# A nanobody against an Actinomycetes stress-response A/B barrel domain-containing protein

The nanobody covered a patch of this A/B barrel protein where a helix runs through a short loop into a β-strand. The helix offered charged side chains around a leucine, and the strand offered backbone groups for hydrogen bonding.

Target sequence: MIHHTMIVSFEQPLLDTELDHYLADIERVMLDSGLAQSVVTRRHLPIPGEEAIPALIATAIVRVAVTDIDTLAKAFAAPGMHEVIDRWQARHPYKVAWANHEPLA

Starting nanobody: QWQLVESGGGLVQAGGSLRLSCTASGFEGGIVRRGWYRQTAGNEREWVAFIYRDGSIRYADSVKGRFTISRDNAKNTVYLQMNSLKPEDTAVYYCATIANEDGGLYMYWGQGTPVTVSS

Predicted starting complex, target first:
């Protein structure tokens, strides 16, 4: 079991409904291929004054669980994944930090 | 404890029909999507048909017009009616369910049901 964790930061604030749609598109493309075992998403919980902290503040976290690294590579090579990424980047530019790792717990 | 109980596979001649069933239990967080994948030897699993919680349905291009997915919510059962079967439909068919658990979406797999279509 390998996890792929994405920390997603949209360059401009999203409406809650747009964030809902982004996360749903990611969930669907990852799960419908049958390659992902699970997708878990969590939203950033803001604190007052956080914009003054010298750090990148994420919009959401996405964790994808897959059997192995080869399976993950196939999932990201899929045309459906590229379509989702291209469409969302064009509408709402964002940056992603990600890591592939063993389960944390 | 969750369960997916599959039935309905077997051997059939080309042009024939089979009906697969998958009964779900123990998904307390709620089922989001139900359906089937299939896998031939040496190949990746491929999706076949999905039915979502809201009743919307999708079919893979290779089975459109021949396969029909339906559900009986009272029995927590989904059915795949497979008509006009071809030798290319020979595969192990896996019932698959996406359900909510611990704030995430998780894929759950049945044991797999062999289907053989002879020419």
């Amino acid at each position: 079991m390998i996890h792929h964790t994405m920390i997603v930061s949209f360059e401009q604030p999203l409406l809650d409904t747009e964030l809902d749609h982004y996360l749903a598109d990611i969930e669907r493309v990852m799960l419908d291929s049958g390659l992902a075992q699970s997708v878990v998403t969590r939203r950033h919980l803001p604190i007052p004054g956080e914009e003054a902290i010298p750090a990148l503040i994420a919009t959401a976290i996405v964790r994808v669980a897959v059997t192995d690294i080869d399976t993950l590579a196939k999932a990201f090579a899929a045309p459906g994944m590229h379509e989702v990424i291209d469409r969302w980047q064009a509408r709402h530019p964002y940056k992603v930090a990600w890591a592939n790792h063993e389960p944390l717990a | 404890q969750w369960q997916l109980v599959e039935s309905g596979g077997g051997l059939v001649q080309a042009g024939g029909s089979l009906r697969l069933s998958c009964t779900a239990s123990g998904f307390e967080g709620g089922i989001v999507r139900r359906g089937w994948y299939r896998q031939t030897a040496g190949n990746e699993r491929e999706w076949v048909a999905f039915i979502y919680r809201d009743g919307s349905i999708r079919y893979a291009d290779s089975v459109k017009g021949r396969f029909t997915i339906s559900r009986d919510n009272a029995k927590n059962t989904v059915y795949l009616q497979m008509n006009s079967l071809k030798p290319e439909d020979t595969a192990v068919y896996y019932c698959a369910t996406i359900a909510n658990e611990d704030g995430g979406l998780y894929m759950y797999w049945g044991q797999g049901t062999p289907v053989t279509v002879s020419s």

All structures and outcomes here are a model's predictions, plausible but untested by experiment. Numbering is sequential along each chain and follows no antibody scheme. Every mutation was in the nanobody, and each mutant was compared with its parent, the best design up to that point.

## 1. Arg58Gly

Arg58, in CDR2, formed a salt bridge with target Asp32 while lying near the like charge of target Arg28. The glycine mutant was inferior by the score and was dropped. Gly58 made no stable contact, and framework Trp109 lost its contact with target Gly34. The salt bridge probably outweighed any repulsion.

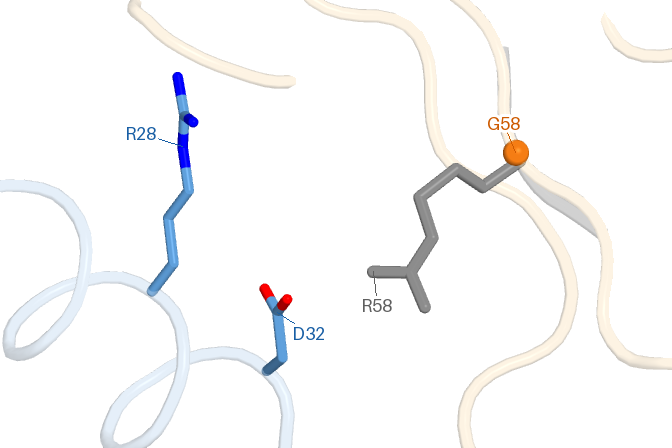
Arg58Gly near target Arg28 and Asp32, with the old side chain gray, the new residue orange and target residues blue. Dashes in these pictures mark polar contacts in a single prediction; the text goes by what most predictions agree on, which may be fewer bonds.

## 2. Arg33His/Met107Phe

Arg33, in CDR1, also paired with target Asp32. Met107, in CDR3, lay against target Leu31 and Gln37 and shared a backbone hydrogen bond with the latter. By the score, this mutant was far inferior. It could not be placed reliably on the target, perhaps because of the lost charge, the rigid ring or both.

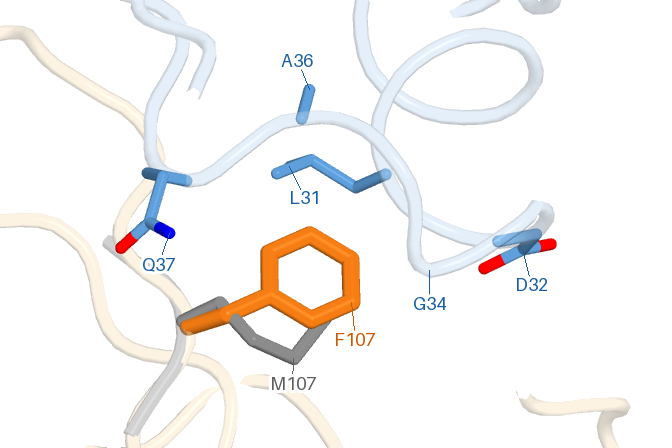
Met107Phe overlaid on the parent's pose, near target Leu31 and Gln37.

## 3. Arg58Gln/Gly104Trp/Met107Phe

Arg58 bridged to target Asp32, CDR3 Gly104 grazed target Val39 and Val40, and Met107 covered target Leu31 and Gln37. The combination proved far inferior by the score. Its binding mode was uncertain, though two added rings may have crowded the target strand.

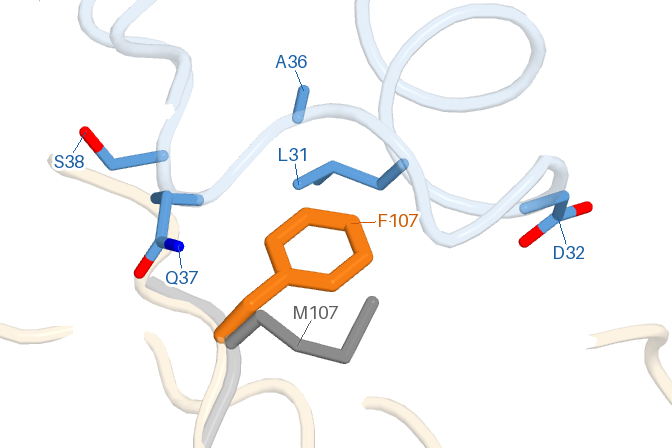
Met107Phe overlaid on the parent's pose, beside target Leu31, Gln37 and Ser38.

## 4. Arg33Asn/Arg58Asn/Leu105Trp

Both arginines engaged target Asp32, while CDR3 Leu105 rested on target Glu27 and Leu31 and bonded backbone to backbone with target Val39. The parent was far superior by the score. No dependable pose emerged for the mutant, which had given up two charges and gained considerable bulk.

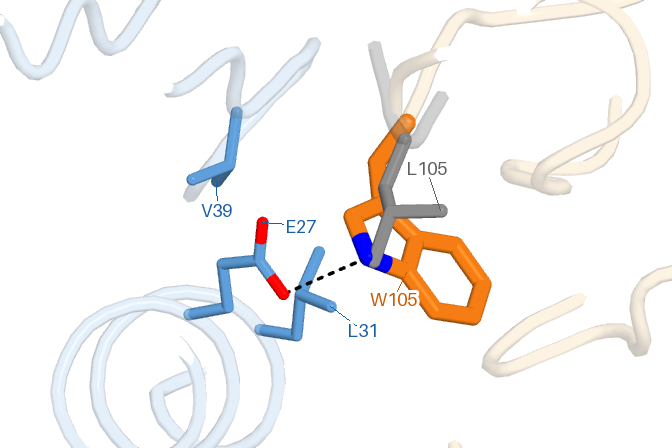
Leu105Trp with target Glu27, Leu31 and Val39.

## 5. Arg33Asn

Here only Arg33, a salt-bridge partner of target Asp32, was replaced. The result was far inferior by the score, with no trustworthy pose. Asparagine is short and neutral, so it probably could not replace that ion pair.

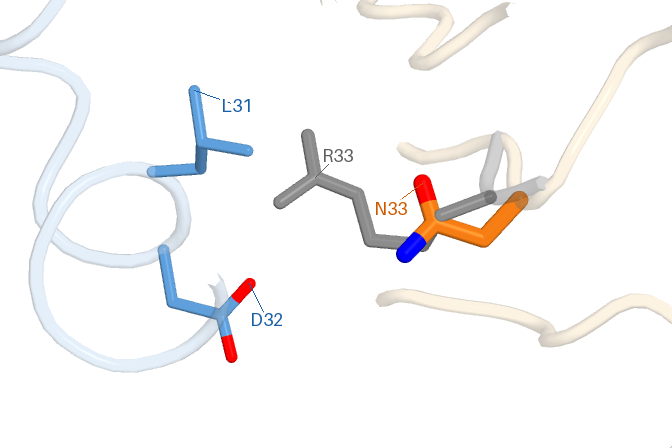
Arg33Asn overlaid on the parent's pose, near target Leu31 and Asp32.

## 6. Arg33Tyr/Tyr106Phe/Met107Pro

Arg33 paired with target Asp32, CDR3 Tyr106 lay over target Ser38 and Val40, and Met107 bonded to the backbone of target Gln37. The score rated this mutant far inferior, and its position was unresolved. Besides the lost charge, proline lacks a backbone NH and may have disrupted strand pairing.

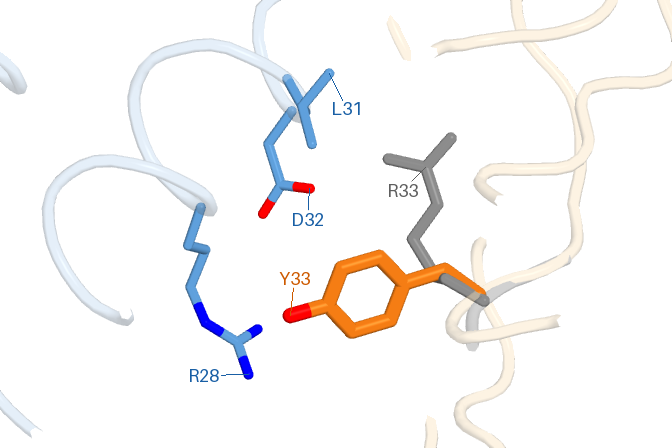
Arg33Tyr overlaid on the parent's pose, near target Arg28, Leu31 and Asp32.

## 7. Arg58Tyr/Ile98Glu/Tyr106Phe

Arg58 contacted target Asp32, CDR3 Ile98 touched target Leu31, and Tyr106 covered target Ser38 and Val40. This mutant came out far inferior by the score and had no reliable placement. A carboxylate beside the nonpolar leucine could have been costly, but its effect was not isolated.

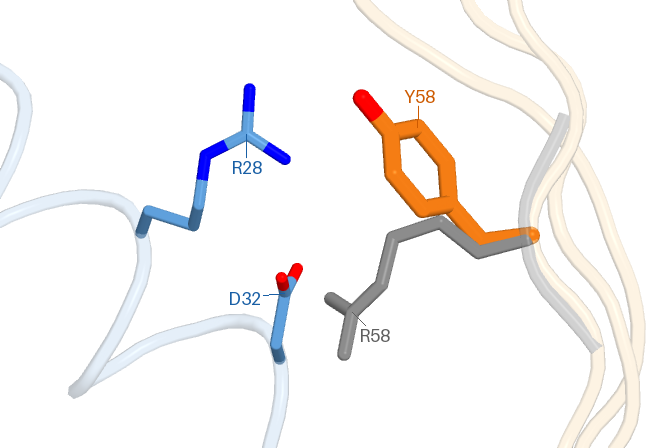
Arg58Tyr overlaid on the parent's pose, near target Arg28 and Asp32.

## 8. Arg33Gly

This mutation removed the side chain through which Arg33 reached target Asp32. By the score, glycine was far inferior, and the complex was poorly defined. Together with Arg33Asn, this suggested that the salt bridge anchored the nanobody.

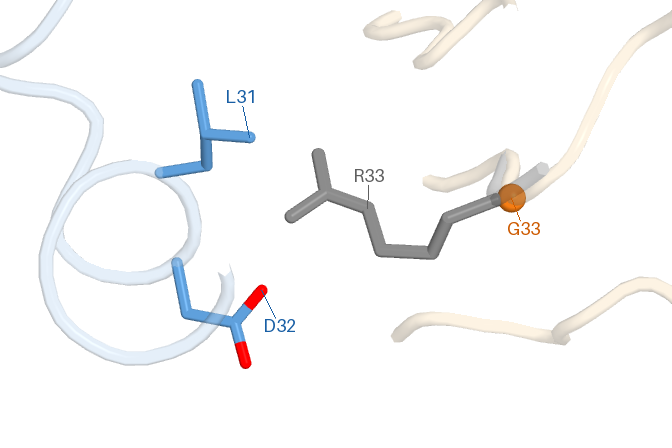
Arg33Gly overlaid on the parent's pose, near target Leu31 and Asp32.

## 9. Phe50Val/Arg58Lys/Gly104Ala

In CDR2, Phe50 pressed against target Asp32 and Arg58 paired with it, while Gly104 skimmed target Val39 and Val40. The mutant was far inferior by the score, so the starting design remained the parent. Without a credible pose the cause was unclear, although two mutations altered the aspartate's surroundings.

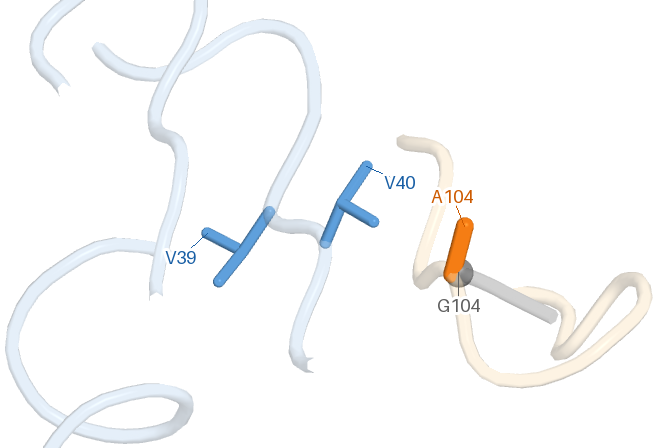
Gly104Ala beside target Val39 and Val40.

## 10. Glu28Thr/Tyr52Glu/Met107Arg

The nanobody's Glu28, in CDR1, had no stable contact. CDR2 Tyr52 leaned on target Arg28 and hydrogen-bonded to target Asp32, and Met107 touched target Leu31 and Gln37. Superior by the score, this mutant became the parent.

Neither Thr28 nor Glu52 consistently touched the target. Arg107 kept methionine's contacts, reached target Gly34 and hydrogen-bonded to the backbone of target Leu31 and Ala36. Arg58 also settled against target Arg28. No single mutation could be credited.

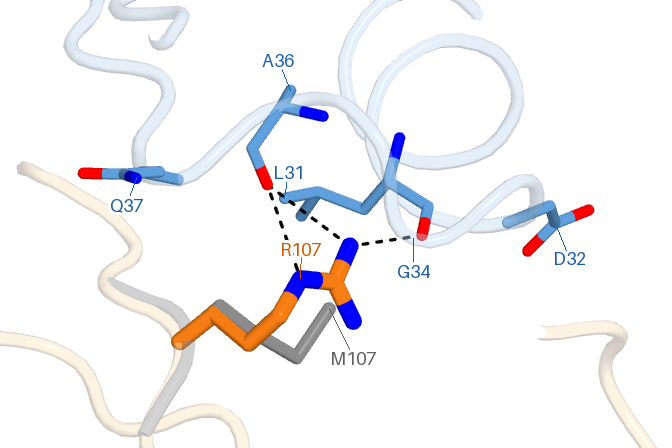
Met107Arg among target Leu31, Gly34, Ala36 and Gln37.

## 11. Gly104Val/Tyr106Phe

Gly104 only brushed target Val39, Val40 and Arg42, and Tyr106 lay on target Ser38 and Val40. The pair was superior by the score, and both mutations were carried forward. Val104 now sat against target Val40, while Phe106 kept only the Ser38 contact. Valine's nonpolar surface and preference for strands may have helped, though neither mutation was tested alone.

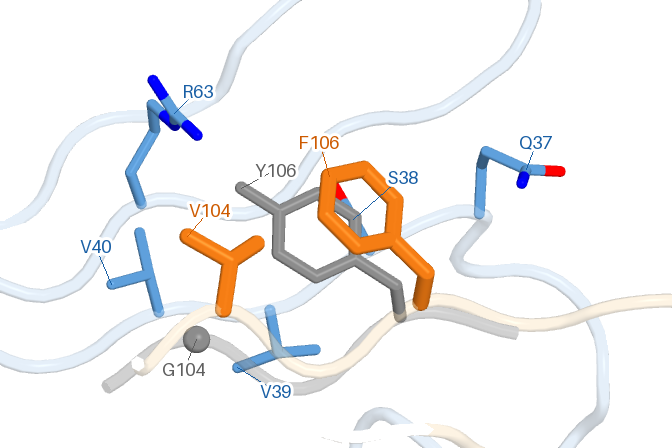
Gly104Val/Tyr106Phe with target Ser38, Val39 and Val40.

## 12. Arg58Lys/Arg107Asn

Arg58 touched target Arg28 and bridged to target Asp32, while Arg107 engaged target Leu31, Gly34, Ala36 and Gln37. Replacing both gave a design far inferior by the score. Lys58 scarcely reached the aspartate, and Asn107 retained only the backbone bond to Gln37. Both side chains were probably too short, even though lysine preserved the charge.

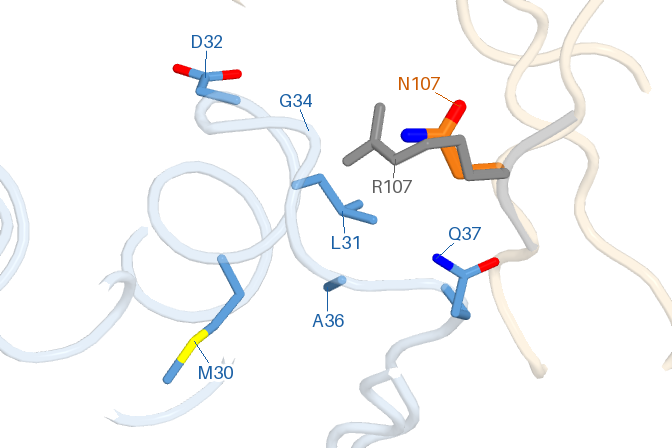
Arg107Asn with target Leu31, Gly34, Ala36 and Gln37.

## 13. Arg58Tyr/Leu105Trp/Arg107His

Arg58 paired with target Asp32, Leu105 rested on target Glu27 and Leu31, and Arg107 bonded to the backbone around the target loop. The score placed this mutant as far inferior. No pose was convincing, possibly because three contact points had changed at once.

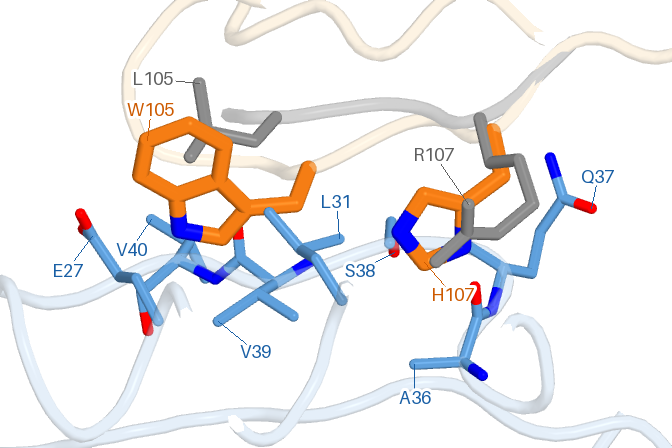
Leu105Trp/Arg107His overlaid on the parent's pose, near target Glu27, Leu31, Gln37 and Val39.

## 14. Leu105Tyr

Leu105 touched target Glu27 and Leu31 and paired with the backbone of target Val39. Tyrosine was far inferior by the score. It kept all these contacts, so they did not explain the loss. A larger, more polar ring may simply have fitted less well between helix and strand.

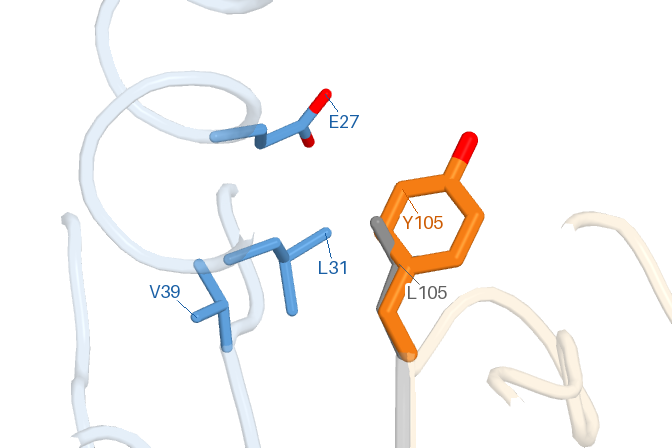
Leu105Tyr with target Glu27, Leu31 and Val39.

## 15. Arg58His/Arg107Met

Arg58 contacted target Arg28 and Asp32, and the Arg107 side chain bonded to the backbone of target Leu31 and Ala36. Against the parent, the mutant was far inferior by the score. His58 had no lasting contact, and Met107 kept only the Leu31 packing and the backbone bond to target Gln37. Framework Tyr37 gained packing against the aspartate, apparently too little to compensate.

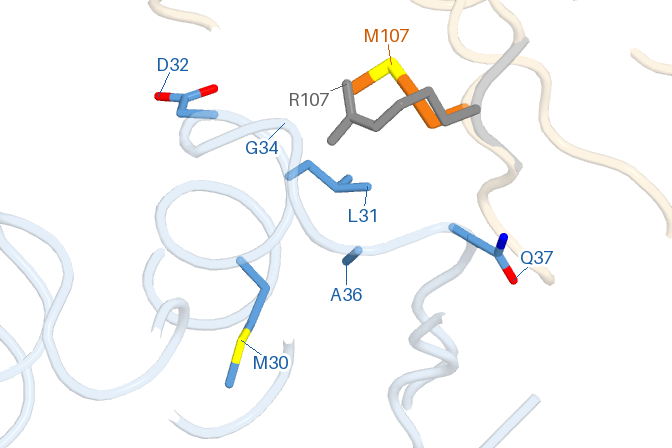
Arg107Met near target Leu31, Ala36 and Gln37.

## 16. Arg107Met

Only Arg107 changed, with its side-chain hydrogen bonds to target Leu31 and Ala36. Methionine was superior by the score and was kept. It lay against target Leu31 and Gln37 and preserved the backbone bond to Gln37. Arginine's extra bonds may not have repaid the cost of partly burying a charge.

This result implicated Arg58His in mutant 15. It also suggested that mutant 10 had gained through Glu28Thr or Tyr52Glu, although CDR3 had since changed.

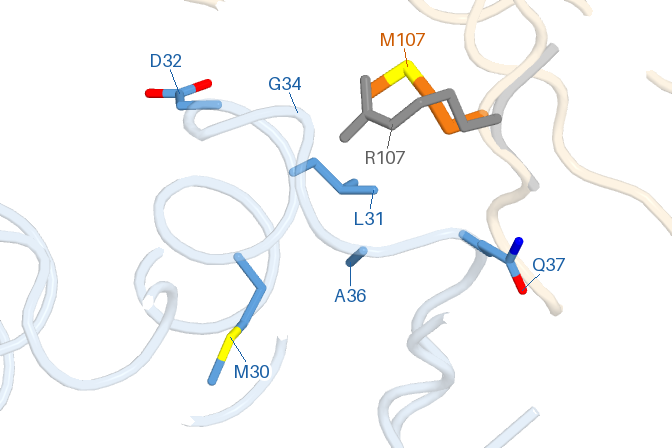
Arg107Met with target Leu31, Gly34, Ala36 and Gln37.

## 17. Gly103Asp/Val104Leu/Met107Tyr

In CDR3, the Gly103 backbone bonded to target Arg42, Val104 touched target Val40, and Met107 covered target Leu31 and Gln37. By the score the mutant was far inferior, and its orientation was uncertain. Lost glycine flexibility or added bulk may have disturbed the loop.

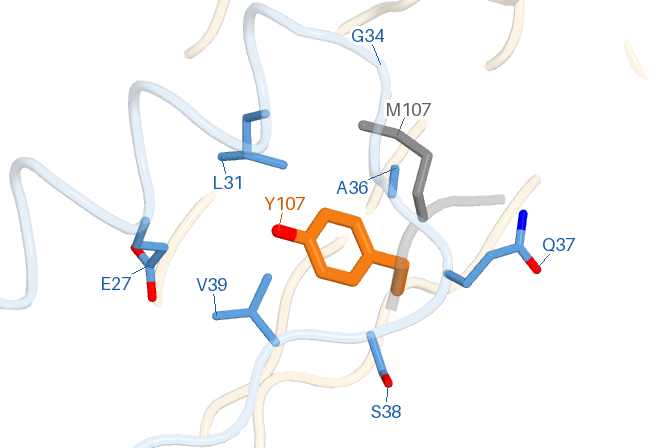
Met107Tyr near target Leu31, Ala36 and Gln37.

## The best design and what the target favored

Mutant 16 was the best overall, far superior to the start by the score. It carried Glu28Thr/Tyr52Glu/Gly104Val/Tyr106Phe, and its interface was predicted with confidence.

Final nanobody: QWQLVESGGGLVQAGGSLRLSCTASGFTGGIVRRGWYRQTAGNEREWVAFIERDGSIRYADSVKGRFTISRDNAKNTVYLQMNSLKPEDTAVYYCATIANEDGVLFMYWGQGTPVTVSS

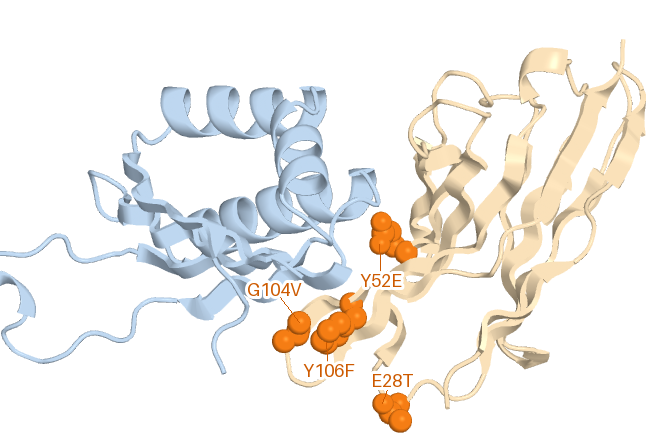
The final complex, with the target pale blue, the nanobody pale orange and side chains that differ from the start as orange spheres.

At the helix, the predictions favored arginines at nanobody positions 33 and 58, both paired with target Asp32, with Phe50 alongside. Nonpolar Ile98, Leu105 and Met107 surrounded target Leu31.

Along the strand, they favored backbone bonds from nanobody positions 103, 105 and 107 to target Arg42, Val39 and Gln37 respectively, with Val104 and Phe106 covering target Val40 and Ser38. Framework Tyr37 and Trp109 met target Gly34, and Glu44 paired with target Lys74, but these three were never varied.

The clearest changes to avoid were replacing either arginine and putting tyrosine at position 105. Rings at 107 and a charge at 98 also looked unfavorable, though only in combinations. At 107, the predictions preferred flexible, nonpolar methionine even to an arginine that made more hydrogen bonds.